Student: Which surface does this antibody Fv cover on its target, a TIGR02444 family protein from Alphaproteobacteria?

Target: MSDPSNASDQGSLWDFACRFYQVLGVEDDCLTVQDKHGLDVVLLIFALYRARLGHGFDAVEAYGLARSLMAQLVDPLRRHRRALKQDPGPYALPMVKALRAQLLAAELAGEQTILQRLHSIRIKGSALNSEEALTACVRAADVHLDAALDAVLKRLADAAHRV

Starting heavy and light chains: VH: EVQLVESGGGVVQPGGSLRLSCAASGFTVSDYAMHWVRQAPGKGLEWVSVIRYDGINIYYADSVKGRFSISRDDSKNSLYLQMNSLRTEDTALYYCAKDRDYDSNSPLYMKFDMDVWGQGTTVTVSS VL: QSVLTQPPSASGTPGQRVTISCSGSSSDSGAYYVNWYQQLPGTAPKLLIYSNNNRASGVPDRFSGSKSGTSASLAISGLQSEDEADYYCAAFDNSSWFVFGGGTKLTVL

Co-folded model of the target and the binder:
């Protein structure tokens, strides 16, 4: 009787994502890659997870899918949530807080959906280690890989190994 | 004023079930992650479970997984803990706790910073 | 699995500085933020320190937290009689999501 592949049972992509964010410095590094370098964190988490499984992927396909789904499902909600923090307008602060919490919950659902969609990308090519997988995503996004970004990616790869 | 009040504790036999309630006032439970933490008599604190602000992402300590179920009712601003297949080692004072208000720029991040606690409700599992 | 080890007791006299240690049992425990909670006799726990070294609202500045590698420390300067309590460190855990240390009973002599 053949043993089915259960690569996702204990270390499902969503479970990995949630645990990864608990590592000291990861939230700040993810904000840096997102806000200073224009990289989608869901893409990087997906890449790290594939490296963990020894599964290759087409980084250009993954980038395109992540970017398209982020633009449709998450970016407008995040923009509104952040704008309400900067300027709550004439509204009562408890009402603004409640609305911002609902937007945050919708962004979480969006990111979870996007990670599920990325997980379905065909296994393709040679397995990459964590740093190689991140670098492949940076190149697919046509982002300049300078020394500062390289240091952030190395910290994120190291953090993924501690999960 | 922000307040949490637990209820539903009692004495049950091993293998029994009990449902704890936590009524929140002064804040909306769906705005925060909410926790259950327990403390056996004369012992330390043990984290039991969390429900995230989306009401969907739920996590349990290994000691209770498969036996306990956390839930909330947003219309009643309340948190619940359904406890099944109770054991003598589940005897404890059960607290509910609110996670800290934090302005996360990432929905994935959980802080586990329990800043408001109730006074607890006692569960005794004995034959 | 990570275990957070605290001394079971600590003591000091009023005005002294006391530290309470919290050590992880594995290299993984160094990867996570540490919180500190105070539990006065017969009361619910109170958050003192979050994210290693940030004081919670209303906590006096004589309480401070620090972390180095797998070891964290709560320091109480200017010790007062009302500081007599149990103190717990807590952190994320890969297997159990969140764990508390065993607790330290602080006696003010």
């Amino acid at each position: 009787m053949s043993d089915p592949s259960n690569a996702s049972d204990q270390g499902s992509l969503w479970d990995f994502a949630c645990r990864f964010y608990q590592v000291l410095g990861v939230e700040d590094d993810c904000l840096t890659v997102q806000d200073k370098h224009g990289l989608d964190v869901v893409l990087l988490i997906f890449a790290l997870y594939r490296a963990r499984l020894g599964h290759g992927f087409d980084a250009v396909e993954a980038y395109g899918l992540a970017r398209s789904l982020m633009a449709q499902l998450v970016d407008p909600l995040r923009r509104h949530r952040r704008a309400l923090k900067q300027d709550p307008g004439p509204y009562a602060l408890p009402m603004v807080k409640a609305l911002r919490a609902q937007l945050l919950a919708a962004e979480l659902a969006g990111e979870q959906t996007i990670l599920q969609r990325l997980h379905s990308i065909r296994i393709k090519g040679s397995a990459l280690n964590s740093e190689e997988a991140l670098t492949a995503c940076v190149r697919a996004a046509d982002v300049h890989l300078d020394a500062a970004l390289d240091a952030v990616l190395k910290r994120l790869a190291d953090a993924a190994h501690r999960v | 004023e922000v307040q949490l009040v637990e209820s539903g504790g009692g004495v049950v036999q091993p293998g029994g079930s009990l449902r704890l309630s936590c009524a929140a006032s002064g804040f909306t439970v769906s705005d925060y992650a909410m926790h259950w933490v327990r403390q056996a008599p004369g012992k330390g604190l043990e984290w039991v479970s969390v429900i995230r602000y989306d009401g969907i992402n739920i996590y349990y300590a290994d000691s209770v997984k498969g036996r306990f179920s956390i839930s909330r009712d947003d219309s009643k601003n309340s948190l619940y803990l359904q406890m099944n297949s109770l054991r003598t080692e589940d005897t404890a004072l059960y607290y509910c706790a609110k996670d800290r208000d934090y302005d996360s720029n990432s929905p994935l991040y959980m802080k586990f910073d329990m800043d408001v606690w109730g006074q607890g409700t006692t569960v005794t599992v004995s034959s | 699995q990570s275990v957070l080890t605290q001394p079971p007791s600590a003591s000091g006299t009023p005005g002294q500085r006391v530290t309470i240690s919290c050590s992880g049992s594995s290299s993984d425990s160094g990867a996570y933020y540490v919180n500190w909670y105070q539990q006065l006799p017969g009361t619910a726990p109170k958050l003192l320190i979050y994210s290693n070294n940030n004081r919670a609202s209303g906590v006096p500045d004589r309480f401070s937290g620090s972390k180095s590698g797998t070891s964290a420390s709560l320091a109480i300067s200017g010790l007062q009689s009302e500081d007599e309590a149990d103190y717990y460190c807590a952190a994320f855990d890969n297997s159990s999501w969140f764990v508390f240390g065993g607790g330290t009973k602080l006696t003010v002599l």

Tutor: A mostly helical face. The heavy chain covers a hydrophobic patch around Leu104 and Leu108 and a basic stretch from Arg81 to Arg100, while the light chain meets Arg19 to Gly25 and the C-terminus. Numbering is sequential along each chain, and residues not marked heavy or light are the target's. Every structure and outcome here is computed, not measured.

Student: Taking the best design so far as the reference, is heavy Asn105 to Glu predicted to improve on it?

Tutor: Yes, and it becomes the reference. This CDR-H3 residue keeps its contact with Leu31, gaining a backbone hydrogen bond to Arg81 and salt bridges with Arg81, Arg82 and Lys85. A negative charge probably suits that cluster better than a neutral amide.

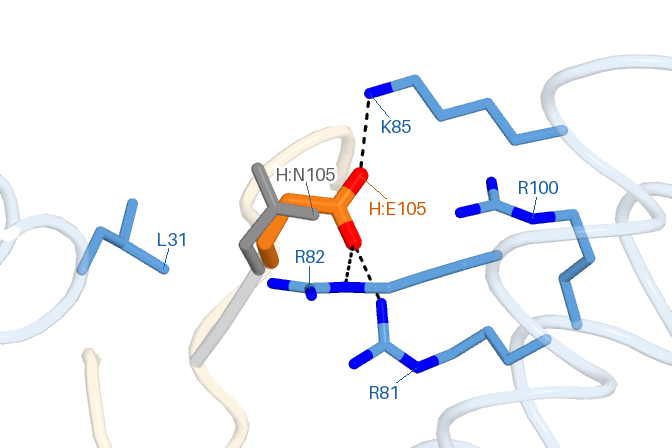
Heavy Asn105 to Glu near Arg81, Arg82 and Lys85, with the old side chain gray, the new orange and target residues blue. Throughout, dashed lines are the polar contacts of just the one model drawn; the text goes by what most predictions agree on, which may be fewer bonds.

Student: Which way does binding move with heavy Phe112 to Tyr?

Tutor: Downward, in the prediction. Phenylalanine in CDR-H3 rests against Gln22, whereas tyrosine only grazes it. The added hydroxyl may be hard to accommodate.

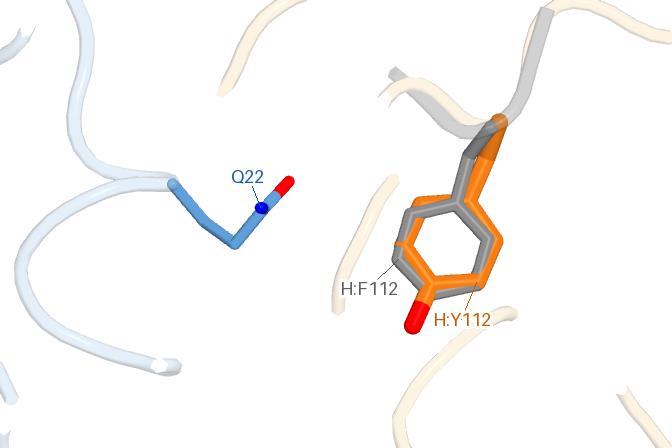
Heavy Phe112 to Tyr beside Gln22.

Student: What do heavy Tyr53 to Pro, light Asp28 to Arg and light Asp93 to Ala do together?

Tutor: They impair predicted binding. In CDR-H2, the tyrosine covers Leu104, Ala105 and Leu108, but proline just brushes Ala105. Light Arg28 loses the aspartate's faint contact with Arg162, perhaps through repulsion, while light residue 93 stays marginal at Arg19. No single change can be assigned the blame.

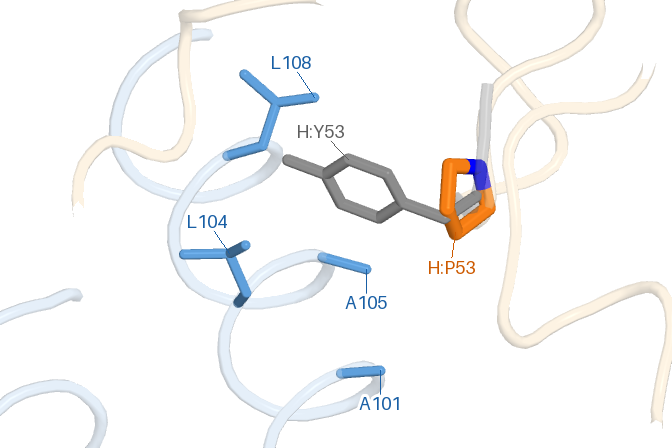
Heavy Tyr53 to Pro near Leu104, Ala105 and Leu108.

Student: Does binding survive heavy Asn57 to Leu intact?

Tutor: No, it is predicted to weaken. Leucine keeps this CDR-H2 contact with Trp14 and reaches Leu108, but cannot make the asparagine's hydrogen bond to Trp14. Heavy Tyr53 also slips off Leu104 and Leu108. The polar bond seems worth more than the added hydrophobic contact.

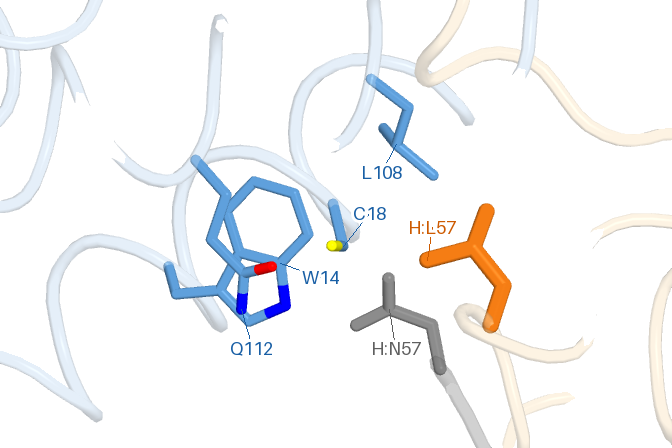
Heavy Asn57 to Leu near Trp14 and Leu108.

Student: Is heavy Pro107 to Met an improvement?

Tutor: No, a large predicted step backward. Proline nestles against Leu104, Glu107 and Leu108; methionine keeps only Leu108 of these and reaches Glu111. Heavy Glu105 also loses its backbone bond to Arg81, suggesting that the rigid proline shapes CDR-H3.

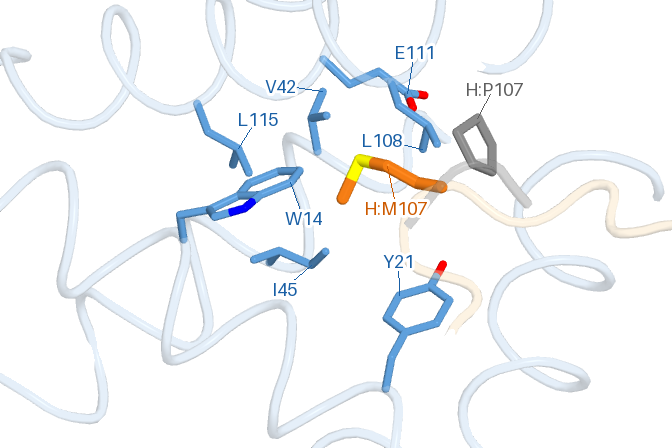
Heavy Pro107 to Met near Leu108 and Glu111.

Student: Where does light Tyr33 to Gln take binding?

Tutor: Nowhere; the prediction stays about flat, so the reference stands. Glutamine in CDR-L1 still lies against Leu24 but drops the hydrogen bond to the Gly25 backbone, which appears dispensable.

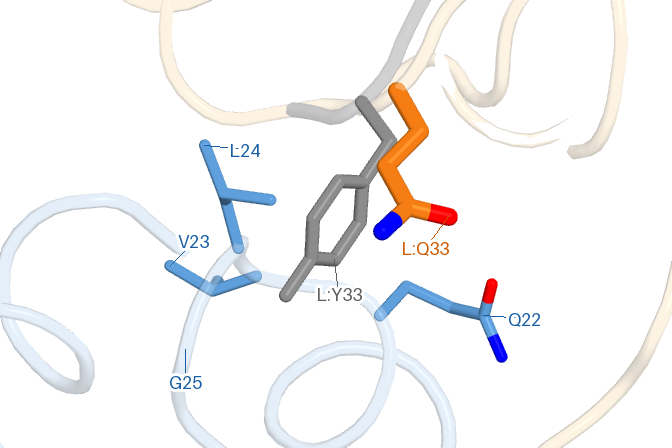
Light Tyr33 to Gln near Leu24 and Gly25.

Student: Explain what light Phe92 to Trp does.

Tutor: It badly impairs predicted binding. Both rings contact Arg19 and Gln22 from CDR-L3, so the direct contacts don't explain it. Heavy Leu108 loses Ala17 and heavy Phe112 loses Gln22, hinting that the bigger ring disturbs CDR-H3.

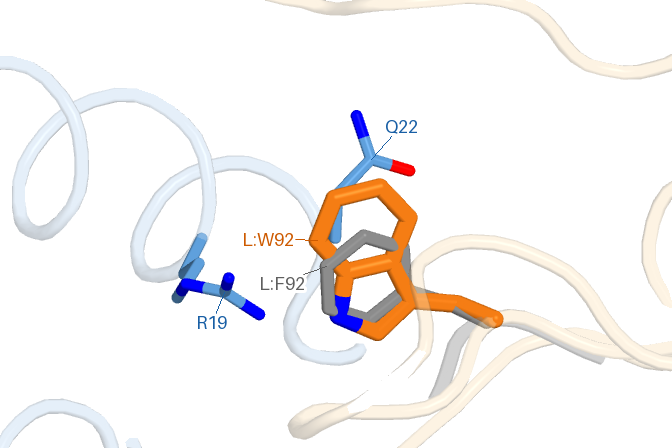
Light Phe92 to Trp beside Arg19 and Gln22.

Student: Does binding hold up with light Trp97 to Asn?

Tutor: No, modelled binding weakens sharply. This CDR-L3 tryptophan lies against Cys18 and Arg19, while asparagine makes no lasting target contact. It is probably too small to replace the broad ring.

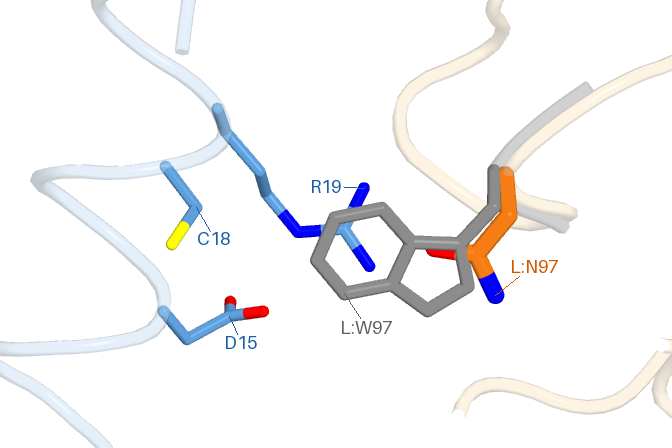
Light Trp97 to Asn near Cys18 and Arg19.

Student: Does heavy Met110 to Phe beat the reference?

Tutor: No, they are predicted to be roughly equal, and methionine stays. The hydrogen bond from this CDR-H3 position to Gln22 uses the binder's backbone, so either residue supplies it. The ring adds contact with Gln22, but contacts elsewhere lapse.

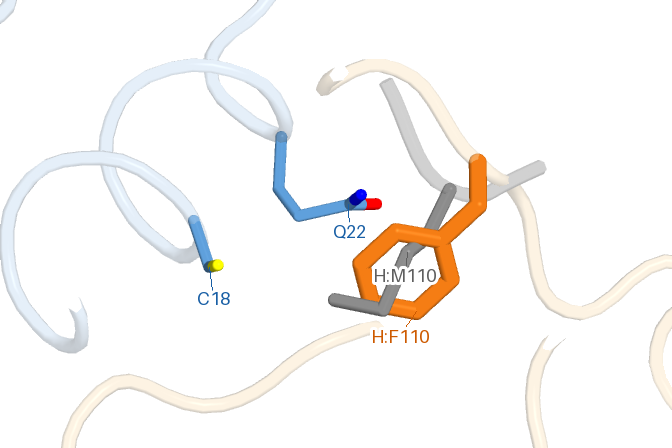
Heavy Met110 to Phe beside Gln22.

Student: Which direction does binding go with light Phe92 to Lys?

Tutor: Steeply downward, as modelled. Lysine gains a hydrogen bond to Gln22 but abandons Arg19, whose charge it shares. Given the tryptophan result, the site seems to need phenylalanine's particular size and shape.

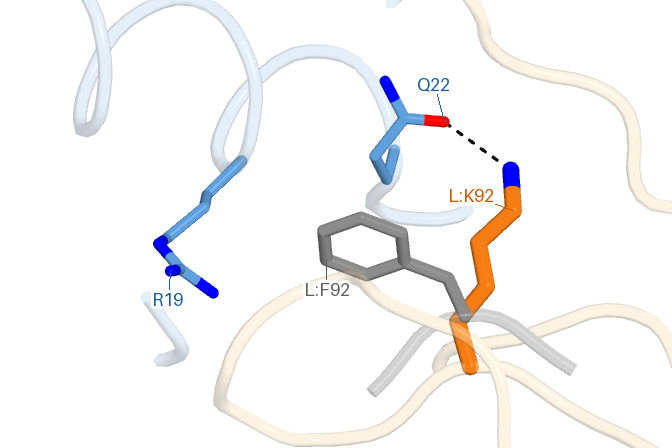
Light Phe92 to Lys beside Arg19 and Gln22.

Student: What is the effect of heavy Phe112 to His?

Tutor: It impairs predicted binding. Like tyrosine, histidine hardly reaches Gln22, and heavy Ser106 loses a hydrogen bond to Glu27. Both replacements are more polar than phenylalanine, so a purely hydrophobic ring seems preferred.

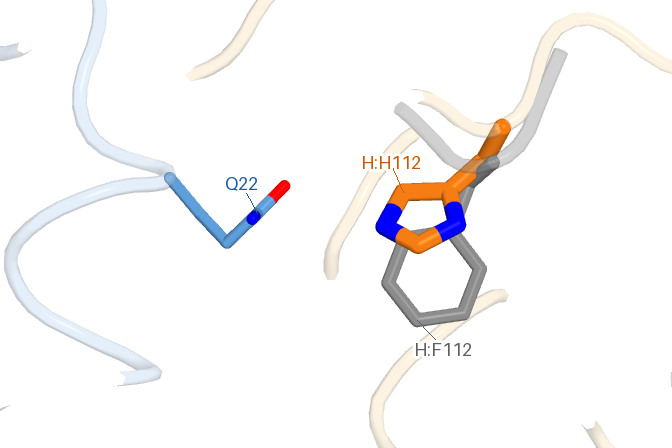
Heavy Phe112 to His beside Gln22.

Student: Does binding withstand heavy Asp101 to Gln?

Tutor: No, it is expected to weaken greatly. The CDR-H3 aspartate forms a salt bridge with Lys97, while neutral glutamine finds no stable partner on the target. Heavy Tyr32 also loses its hydrogen bond to Lys97. The charge probably anchors this edge.

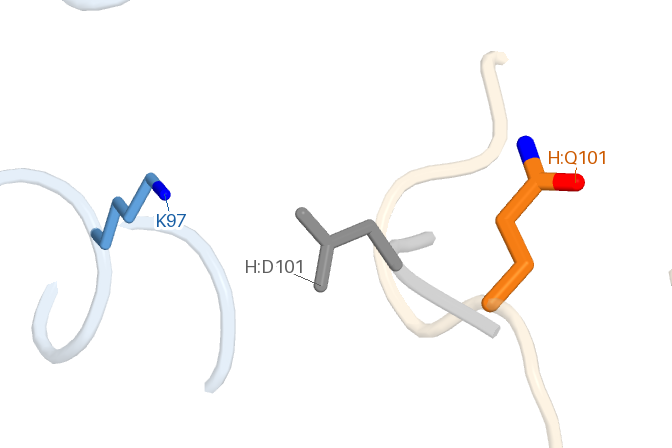
Heavy Asp101 to Gln near Lys97.

Student: Is light Tyr32 to Phe a step forward?

Tutor: Yes, a predicted improvement, and the new reference. The CDR-L1 ring keeps Gln22 and Val23 and adds Val163. Without the hydroxyl, it probably settles more easily against the valines.

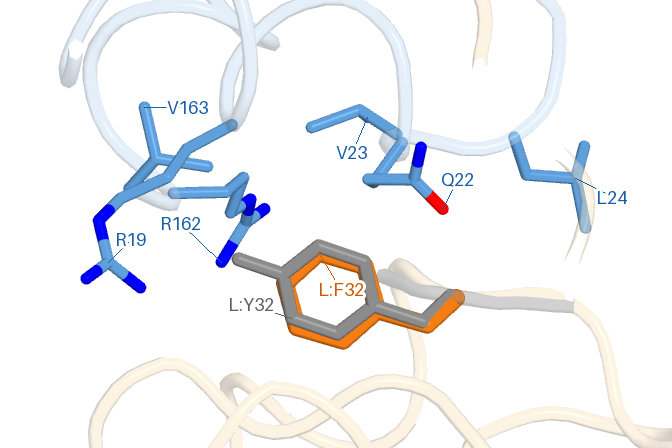
Light Tyr32 to Phe among Gln22, Val23 and Val163.

Student: How does binding shift with heavy Tyr53 to Leu?

Tutor: It stays about level in the prediction, so tyrosine remains. Leucine keeps Ala105 and trades Leu104 and Leu108 for Ala101, while heavy Asn57 gains a hydrogen bond to Gln112. An aromatic ring is apparently not essential here.

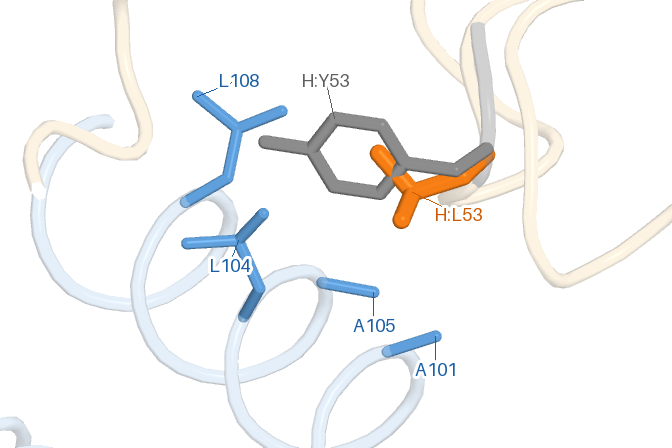
Heavy Tyr53 to Leu near Ala101, Leu104, Ala105 and Leu108.

Student: What does heavy Asp103 to Trp do?

Tutor: It severely impairs computed binding. Tryptophan leans on Lys97 and Arg100 but gives up this CDR-H3 position's salt bridge with Lys85. Bulk seems a poor substitute for charge on so basic a surface.

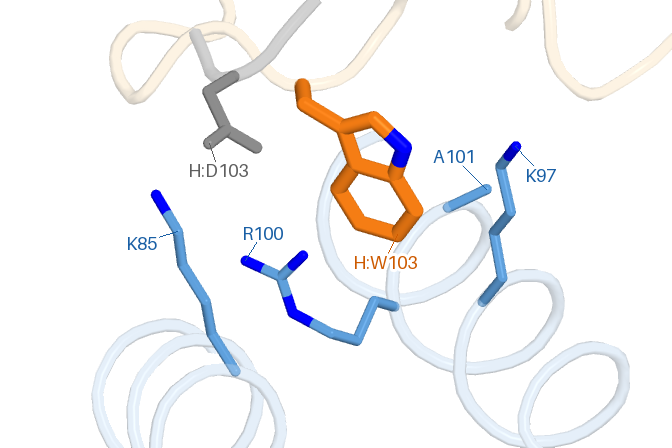
Heavy Asp103 to Trp near Lys85, Lys97 and Arg100.

Student: Does binding survive heavy Asp31 to Ser, heavy Tyr109 to Thr and light Tyr33 to Gly combined?

Tutor: Yes, it is predicted to improve, and all three enter the reference. In CDR-H3, threonine gives up the tyrosine's contact with Tyr21 but adds a hydrogen bond to Glu27. Heavy Lys111 gains a salt bridge with Glu27, and heavy Glu105 one with Arg100. Heavy Ser31 in CDR-H1 largely withdraws from Ala98 and Ala101, as light Gly33 does from Leu24 and Gly25. The polar gains may outweigh the lost packing, but no change can be credited alone.

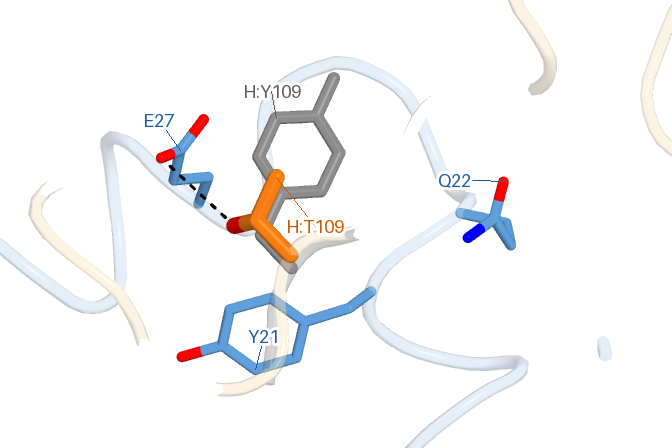
Heavy Tyr109 to Thr near Tyr21 and Glu27.

Student: Does heavy Ser104 to Tyr improve on that?

Tutor: No, it is predicted to be roughly equal, so serine stays. This CDR-H3 position swaps a hydrogen bond to Glu27 for contact with Leu104 and a backbone bond to Arg81, while heavy Glu105 loses Arg100. Gains and losses seem to cancel.

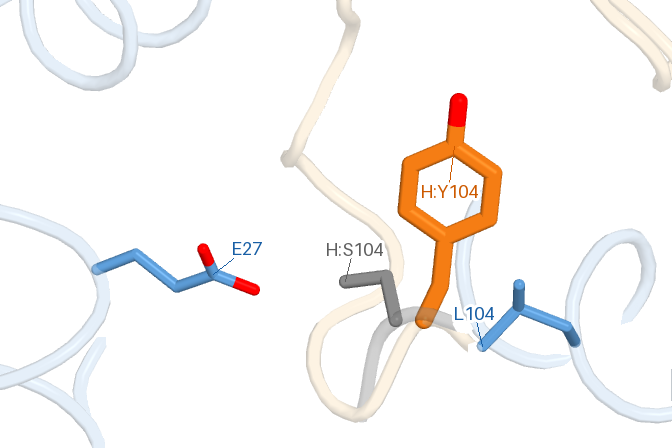
Heavy Ser104 to Tyr near Glu27 and Leu104.

Student: Which design is best overall?

Tutor: The one carrying heavy Ser31, Glu105 and Thr109 with light Phe32 and Gly33. It is predicted to bind far better than the start, with a confidently modelled interface.

Final sequences: VH: EVQLVESGGGVVQPGGSLRLSCAASGFTVSSYAMHWVRQAPGKGLEWVSVIRYDGINIYYADSVKGRFSISRDDSKNSLYLQMNSLRTEDTALYYCAKDRDYDSESPLTMKFDMDVWGQGTTVTVSS VL: QSVLTQPPSASGTPGQRVTISCSGSSSDSGAFGVNWYQQLPGTAPKLLIYSNNNRASGVPDRFSGSKSGTSASLAISGLQSEDEADYYCAAFDNSSWFVFGGGTKLTVL

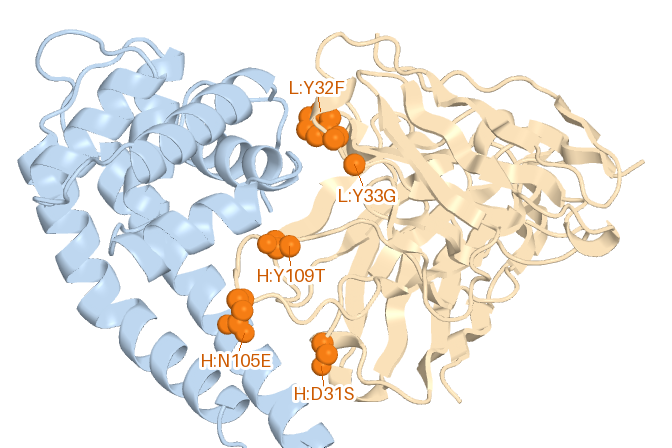
The final complex, with the target pale blue, the binder pale orange and side chains differing from the start as orange spheres.

Student: What does this target want from a binder?

Tutor: The predictions favor acidic side chains at heavy 101, 103 and 105, facing Lys97 and the cluster of Arg81, Arg82, Lys85 and Arg100. They favor proline at heavy 107 against the leucine patch, a hydrogen-bonding asparagine at heavy 57 and, less certainly, polar partners for Glu27. Around Arg19 to Val23, they prefer phenylalanine at heavy 112, light 32 and light 92, and tryptophan at light 97.

Heavy 104, heavy 110 and light 33 look more tolerant, and heavy 53 accepts leucine. The predictions argue against neutralizing the acids, replacing the proline, shrinking light Trp97, making the phenylalanines more polar or enlarging light Phe92.